Nanobody design against triosephosphate isomerase

The target is triosephosphate isomerase from the Patescibacteria group.

Target sequence: MKTLIIANWKMNPKSLKEAQELFEVVKAGVKKNKNVEVVICPPFMYLPALINKGLAIGAQNCHWEAQGAYTGEVSPAMLADAGAEYIILGHSERRRYLGETDEIINLKLKAALKARLKPIICIGEKEGEGIESVVENQLTKILVNIPGGQLKNIIIMYEPVWAISTTAGCKKCSPDEALSASLFIRRVIAKLYSRFFSDQITIVYGGSVDSKNIADYVVKAGLAGALVGAASLKAEEFIKIVKTL

Starting nanobody, numbered sequentially along the chain: QVQLVESGGGMVQPGGSLRLSCAASGFKFKYYDMAWVRRAPGKGPEWVSTIDAFEDTTYYADSVKGRFTISRDNAKNTLYLQMNSLKPEDTALYYCARHRGYRPPRTISGLDYWGQGTQVTVSS

The two are predicted to dock like this:
Amino acid sequence: MKTLIIANWKMNPKSLKEAQELFEVVKAGVKKNKNVEVVICPPFMYLPALINKGLAIGAQNCHWEAQGAYTGEVSPAMLADAGAEYIILGHSERRRYLGETDEIINLKLKAALKARLKPIICIGEKEGEGIESVVENQLTKILVNIPGGQLKNIIIMYEPVWAISTTAGCKKCSPDEALSASLFIRRVIAKLYSRFFSDQITIVYGGSVDSKNIADYVVKAGLAGALVGAASLKAEEFIKIVKTL
Amino acid sequence: QVQLVESGGGMVQPGGSLRLSCAASGFKFKYYDMAWVRRAPGKGPEWVSTIDAFEDTTYYADSVKGRFTISRDNAKNTLYLQMNSLKPEDTALYYCARHRGYRPPRTISGLDYWGQGTQVTVSS
């Protein structure tokens, strides 16, 4: 299975022209790498211009209904029809700023799977929280009524919020800590389903990565890939991340 | 820092028994599958046994099945190998090793950290 590198552009860049330029430079720089699947997740406004242009495209959110009286929302059915392949759900920024709960994320997950999108489910504990209680609770709620046969279609992104938001500041999630968290996630999935289904789930790292450390998480620690934030907006650095793999 | 320290090796006559221990530190022992690997003189590493972190399922190489028992004590961060009915061909350096994740349990390909090993010698 190819290593998965997901560029989460967040709310960037400021213009379509910049988005198209960034996309084209990244596409050209990664086109020869056959070991990595690159996914670009732009804001909704840029999504139609980038779909079917040579890299896989994901959305950063969706609503859980297929259509209806939900002014301003975009459904998984709309995204799939447009040609999106992936969708980020439950990112820490959406939990923090937009009030997304695990129950809402479960609704979106079901809708994304029904639309045949590949959901990227974001989980992780905050500073001072225990991974065992928090992450298990998140997974239990998010996976309510998800059949085990669907787990191969789900990507779990582990982002320890304490490692990216702490002003105590020098503490980072080491590759071995990320590995340990991924094994705990598989342990929870095995309890909810079985070891057979747990072995099929894809787990990526969502903390800070760059070209200097990406191999420590993917090659040494053996995570299936990464979701890249700020570094994804710097074409040279993002290409270097991919080329290191 | 991940550390694995084996003990319990020694010399024993054919048919005898030994119990190997492996003290683990520097990682969440209870999350990891753990394995024993051995290296006989002049040979490459041979997988011996694996114990699952979650379900306590055990796996054995055919050459040791029925004679060796792998076990673990997660409260003490310790892995064990009880070796009974020892044969001269069991003579080897025995390593405790950590399994990197959900890799196949019957191979050495998923083992990321190894101890220094403890010598087991079976001879008359």
């Amino acid at each position: 299975m190819k290593t998965l590198i997901i560029a989460n552009w967040k709310m960037n860049p400021k213009s379509l022209k910049e988005a198209q330029e960034l996309f084209e430079v990244v596409k050209a720089g990664v086109k020869k790498n056959k070991n990595v699947e690159v996914v670009i997740c732009p804001p909704f406004m840029y999504l139609p211009a980038l779909i079917n242009k040579g890299l896989a495209i994901g959305a950063q959110n969706c609503h859980w209904e297929a259509q209806g009286a939900y002014t301003g929302e975009v459904s998984p059915a709309m995204l799939a029809d447009a040609g999106a392949e992936y969708i980020i759900l439950g990112h820490s920024e959406r939990r923090r700023y937009l009030g997304e709960t695990d129950e809402i994320i479960n609704l979106k997950l079901k809708a994304a799977l029904k639309a045949r999108l590949k959901p990227i489910i974001c989980i992780g504990e905050k500073e001072g929280e225990g991974i065992e209680s928090v992450v298990e609770n998140q997974l239990t709620k998010i996976l309510v009524n998800i059949p085990g046969g669907q787990l191969k279609n789900i990507i779990i992104m582990y982002e320890p919020v304490w490692a990216i938001s702490t002003t105590a500041g020098c503490k980072k999630c080491s590759p071995d800590e990320a590995l340990s968290a991924s094994l705990f996630i598989r342990r929870v999935i095995a309890k909810l389903y079985s070891r057979f289904f747990s072995d099929q789930i894809t787990i990526v790292y969502g903390g800070s990565v760059d070209s200097k450390n990406i191999a420590d998480y993917v090659v040494k620690a053996g995570l299936a890939g990464a979701l890249v934030g700020a570094a994804s907006l710097k074409a040279e650095e993002f290409i270097k991340i991919v080329k290191t793999l | 820092q991940v550390q694995l320290v084996e003990s319990g090796g020694g010399m024993v006559q054919p048919g005898g028994s030994l119990r190997l221990s492996c003290a683990a530190s520097g990682f969440k022992f209870k999350y990891y599958d753990m394995a024993w690997v051995r290296r006989a003189p002049g040979k490459g590493p041979e997988w011996v046994s694996t114990i699952d972190a979650f379900e306590d399922t055990t796996y054995y190489a055919d050459s040791v099945k029925g004679r060796f028992t792998i076990s673990r004590d997660n409260a003490k961060n310790t892995l064990y190998l009880q070796m009974n009915s020892l044969k001269p061909e069991d003579t080897a350096l025995y390593y405790c090793a950590r399994h990197r994740g959900y890799r196949p349990p019957r191979t050495i390909s998923g083992l990321d950290y190894w101890g220094q090993g403890t010598q087991v010698t079976v001879s008359s």

All structures here are computed models, and the binding outcomes drawn from them are predicted rather than measured.

1. The first mutant carries Tyr32Phe in CDR1 and is expected to be a stronger binder than the starting design. Both rings lie against target Leu179, Ser180 and Leu183, but phenylalanine gives up the hydrogen bond to Ser180. The two leucines probably suit a fully nonpolar ring better than one with a hydroxyl. This becomes the best design so far.

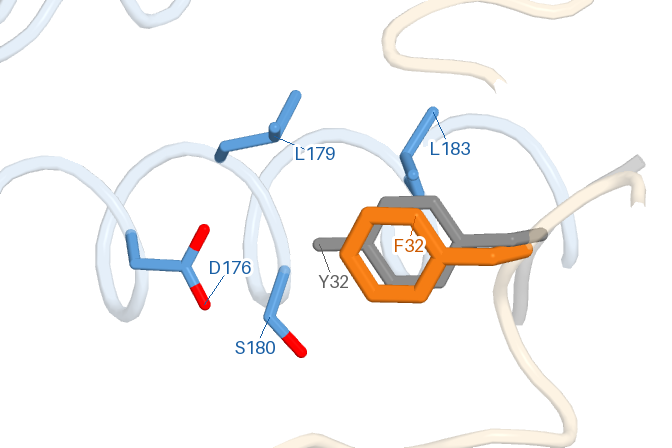
Tyr32Phe, with the old side chain in gray, the new one in orange, and target Asp176, Leu179, Ser180 and Leu183 in blue. Each close-up shows one of several predicted models, with close polar atoms joined by dashes; the text goes by what most predictions agree on, which may be fewer bonds.

2. With Asp33Asn in CDR1 and Arg98Lys and Tyr113His in CDR3, the modelled interface deteriorates sharply, and the mutant is dropped. Binder Arg98 forms a salt bridge with target Asp176, whereas lysine, despite its like charge, only grazes Leu179. Positions 33 and 113 lose faint contacts with target Arg195 and Asp176, respectively. The lost bridge is the likeliest cause, though it is not tested alone.

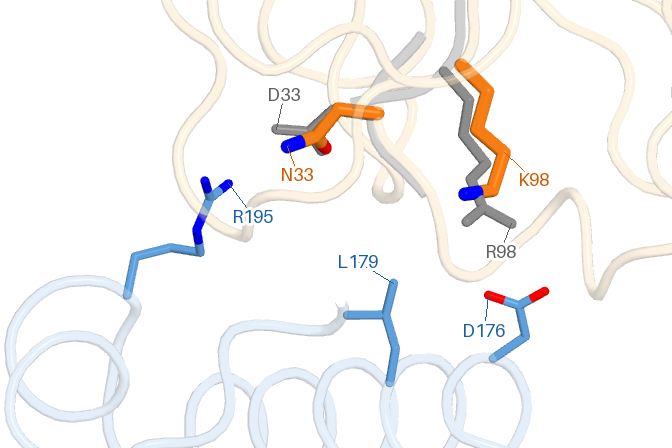
Arg98Lys and Asp33Asn beside target Asp176, Leu179 and Arg195.

3. Tyr102Trp in CDR3 improves the modelled interface and is kept. Tyrosine rests against target Arg186, Arg195 and Asp199. Tryptophan retains these, extends to Leu183, Arg187, Ala190 and Ser198, and adds a backbone hydrogen bond to Arg195. The larger ring plausibly covers more of this helical surface, including the nonpolar stems of the arginines. Elsewhere, binder Phe54 reaches target Lys191, while binder Arg100 loses its hydrogen bond to the target backbone at Val219.

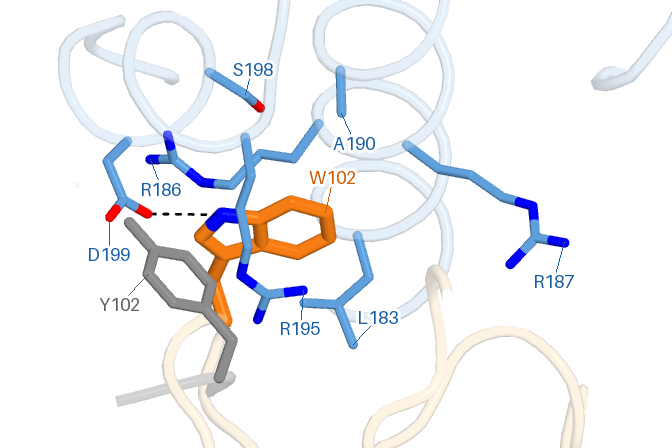
Tyr102Trp among target Leu183, Arg186, Arg187, Ala190, Arg195, Ser198 and Asp199.

4. Combining Phe54Tyr in CDR2 with Arg100Ala and Trp102Tyr is expected to give a much weaker binder. Tyr102 leaves the tryptophan's site for target Lys220, Ala221 and Gly222. Ala100 loses the hydrogen bond to the target's Lys220 backbone, and Tyr54 no longer reaches Lys191. Binder Ala53 and Arg103 also lose their links to target Arg187 and Asp199. Removing the tryptophan probably accounts for part of the decline, and none of the mutations is kept.

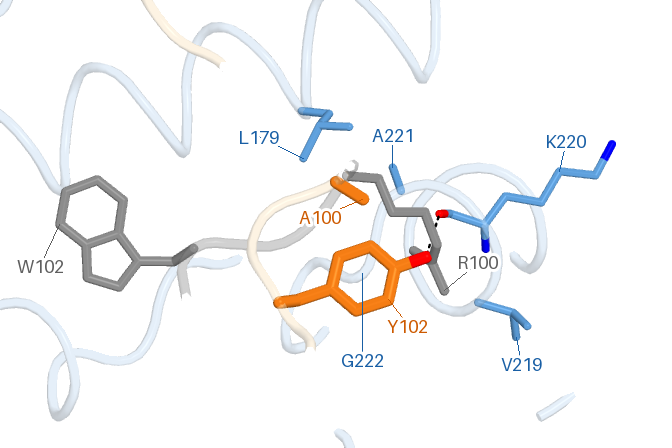
Trp102Tyr and Arg100Ala near target Leu179 and Val219 to Gly222, with the old binder laid onto the new pose.

5. Phe27Ile in CDR1, together with Trp102Tyr and Arg103Leu, makes the modelled interface deteriorate severely. The mutant cannot be placed reliably on the target, so its contacts are unknown. It removes both the broad ring of Trp102 and the charge that pairs Arg103 with target Asp199, which likely matter more than the marginal contact of binder Phe27 with target Asp176. The best design so far stands.

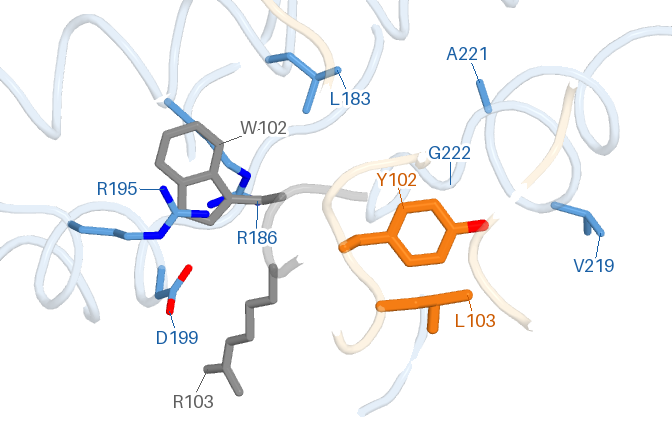
Trp102Tyr and Arg103Leu laid onto the earlier design's pose, near target Leu183, Arg186, Arg195 and Asp199.

6. Lys28Thr in CDR1 leaves predicted binding essentially unchanged and is not adopted. Either side chain only brushes target Ser180, so there appears to be little to gain or lose here.

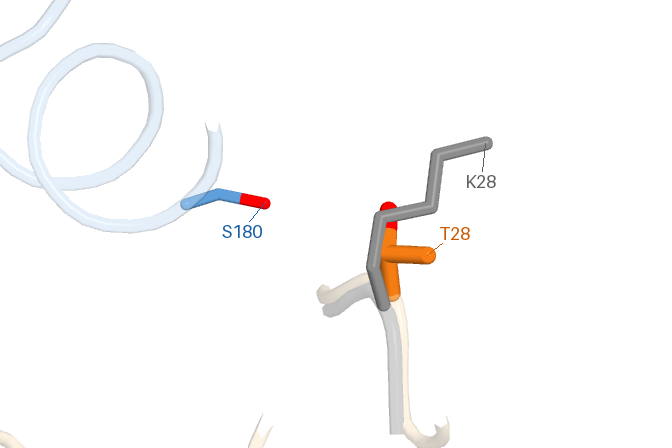
Lys28Thr next to target Ser180.

7. Lys28Thr returns with His99Asn and Arg106Ile in CDR3, and this mutant is expected to be a stronger binder. All three are carried forward. None of the new residues makes a lasting contact with the target, so the contacts do not explain the gain. Since Lys28Thr alone is neutral, an indirect effect on CDR3 shape is one possibility.

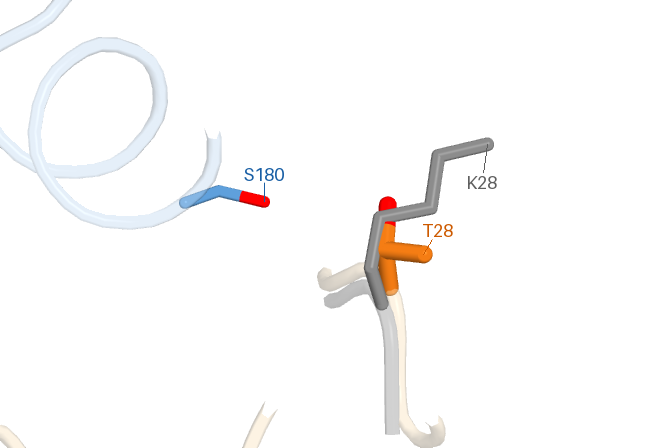
Lys28Thr in the triple mutant, with target Ser180.

8. The modelled interface holds about level with Tyr31Trp in CDR1 and Arg100Gln and Gly101Leu in CDR3, so the mutant is set aside. Trp31 adds contact with target Ile131 but loses tyrosine's hydrogen bond to Glu132. Gln100 keeps the bond to the target's Lys220 backbone and leans on Leu179, while Leu101, like glycine, hardly meets target Leu183. Binder Lys30 loses its backbone hydrogen bond to target Arg187. Gains and losses may cancel.

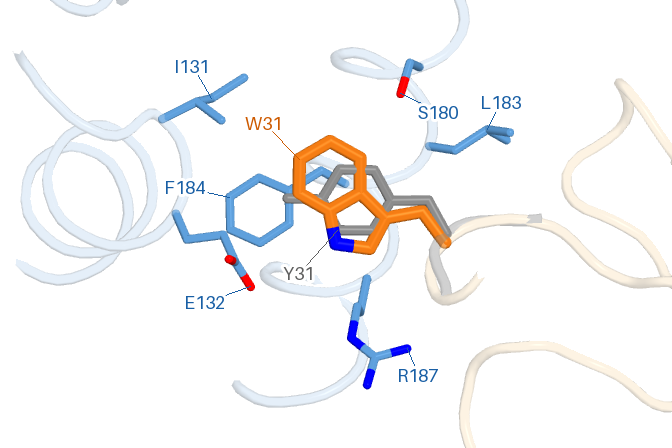
Tyr31Trp with target Ile131, Glu132, Ser180, Phe184 and Arg187.

9. A weaker binder is expected from Phe54Leu, Arg100Gln and Pro104Thr, which are not retained. Leu54 trades target Lys191 for Arg187 and Arg195, Gln100 misses the bond to target Lys220, and Thr104 in CDR3 forms a hydrogen bond with target Arg195 where proline simply rested against it. Binder Trp102 also loses contact with target Leu183, Arg187 and Ala190. That looser seating may explain the decline, but it cannot be traced to one mutation.

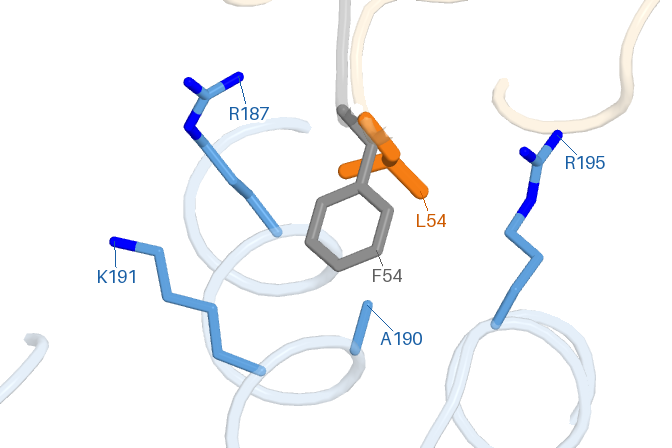
Phe54Leu with target Arg187, Ala190, Lys191 and Arg195.

10. With Asp33Asn, Glu55Asp and Gly101Lys, the modelled interface improves, giving a new best design so far. In CDR2, Asp55 forms a salt bridge with target Arg195 that the longer glutamate does not. Asn33 stays off the target, and Lys101 only skims target Leu183. Binder Phe54, Arg100 and Trp102 gain interactions with target Arg195, Leu179 and Asp199, respectively, while binder Pro104 parts from Arg195. The new bridge is a plausible contributor. Asp33Asn is tolerated here, which argues against it as the main cause of the decline in mutant 2.

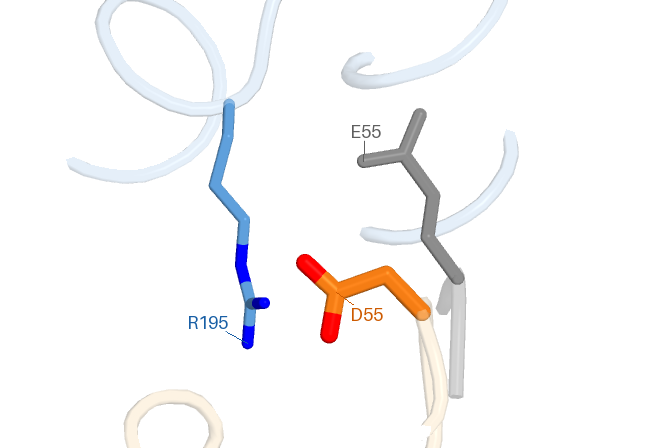
Glu55Asp beside target Arg195.

11. The mutant bearing Lys30Phe, Phe32Thr and Phe54Ile is expected to be a far weaker binder and is discarded. Phe30 cannot replace lysine's salt bridge to target Glu132, and the small Thr32 scarcely reaches the leucine patch. Ile54 leaves target Arg187, Ala190 and Lys191 for Leu183 and Arg186. The nanobody shifts, and Trp102 loses target Arg187 and Ala190. A new salt bridge from binder Asp56 to target Arg187 apparently does not offset these losses.

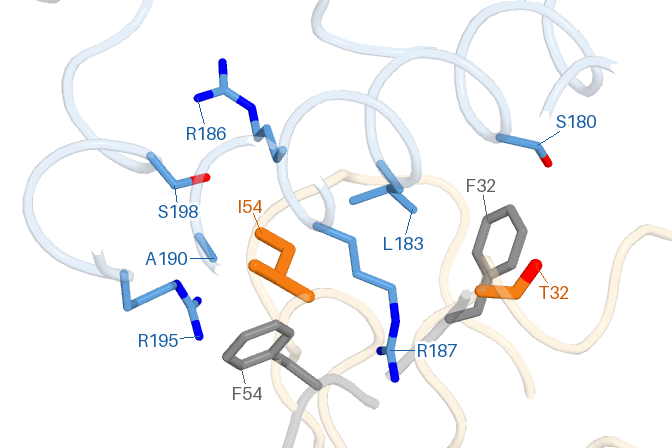
Phe54Ile and Phe32Thr with target Ser180, Leu183, Arg186, Arg187, Ala190 and Arg195.

12. Under Tyr31His, Phe54Ser and Arg98Phe, the modelled interface deteriorates drastically, and the best design so far is unchanged. No dependable binding arrangement emerges, so only the old contacts offer clues. Tyr31 covers target Glu132, Ser180, Phe184 and Arg187, Phe54 covers the area around target Ala190, and Arg98 pairs with target Asp176. Losing two large rings and a charge together probably removes too much support.

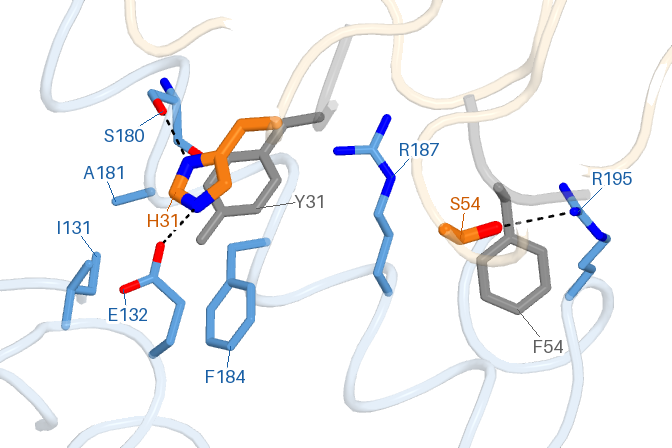
Tyr31His and Phe54Ser with target Glu132, Ser180, Phe184, Arg187 and Arg195.

13. Asp55Ala alone is expected to give a weaker binder, so aspartate stays. Alanine loses the salt bridge to target Arg195, and binder Arg103 also loses contact with that arginine. Although this separates two positive charges, the net effect is unfavorable, supporting the inference that the Asp55 bridge helps.

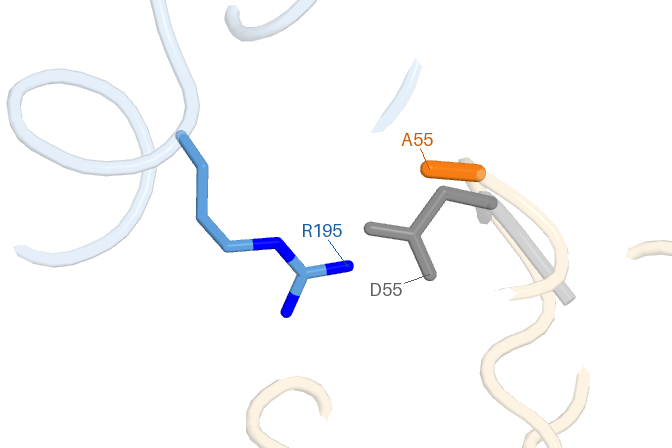
Asp55Ala beside target Arg195.

14. Arg100Asp makes little difference to predicted binding and is not taken up. Aspartate keeps the contact with target Leu179 but loses the hydrogen bond to the Lys220 backbone. Tolerance of a charge reversal suggests that neither this bond nor the positive charge is essential.

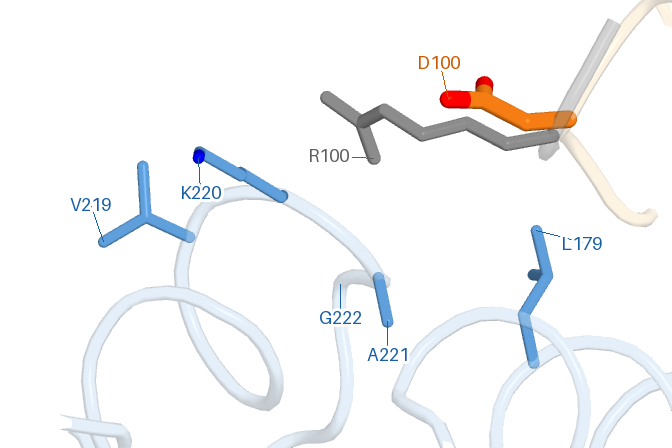
Arg100Asp near target Leu179 and Val219 to Gly222.

The best design overall is mutant 10, which is expected to be a much stronger binder than the starting nanobody. It carries Lys28Thr, Tyr32Phe, Asp33Asn, Glu55Asp, His99Asn, Gly101Lys, Tyr102Trp and Arg106Ile.

Final sequence: QVQLVESGGGMVQPGGSLRLSCAASGFTFKYFNMAWVRRAPGKGPEWVSTIDAFDDTTYYADSVKGRFTISRDNAKNTLYLQMNSLKPEDTALYYCARNRKWRPPITISGLDYWGQGTQVTVSS

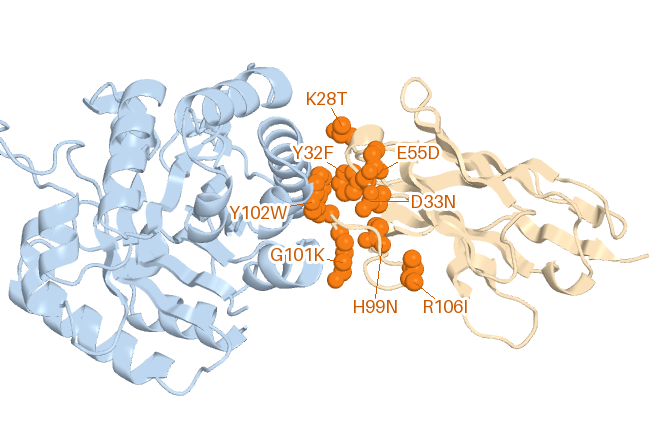
The final complex, with the target in pale blue, the binder in pale orange and the side chains that differ from the start as orange spheres.

Against this target, the predictions favor aromatic rings on the helical surface, flanked by well-placed charges. Single mutations give the clearest support to three binder residues: phenylalanine at 32 against target Leu179 and Leu183, tryptophan at 102 among target Leu183, Arg186, Arg187, Ala190 and Arg195, and aspartate at 55 opposite target Arg195.

Combined mutants suggest, less directly, keeping binder Tyr31 against target Phe184 and binder Phe54 against target Ala190. The same holds for the salt bridges from binder Lys30, Arg98 and Arg103 to target Glu132, Asp176 and Asp199, respectively. Binder positions 28 and 100 tolerate the single changes tried. The predictions disfavor shrinking the central rings, unseating Trp102 or breaking these charge pairs, and a residue of the same charge cannot be assumed to make the same bridge.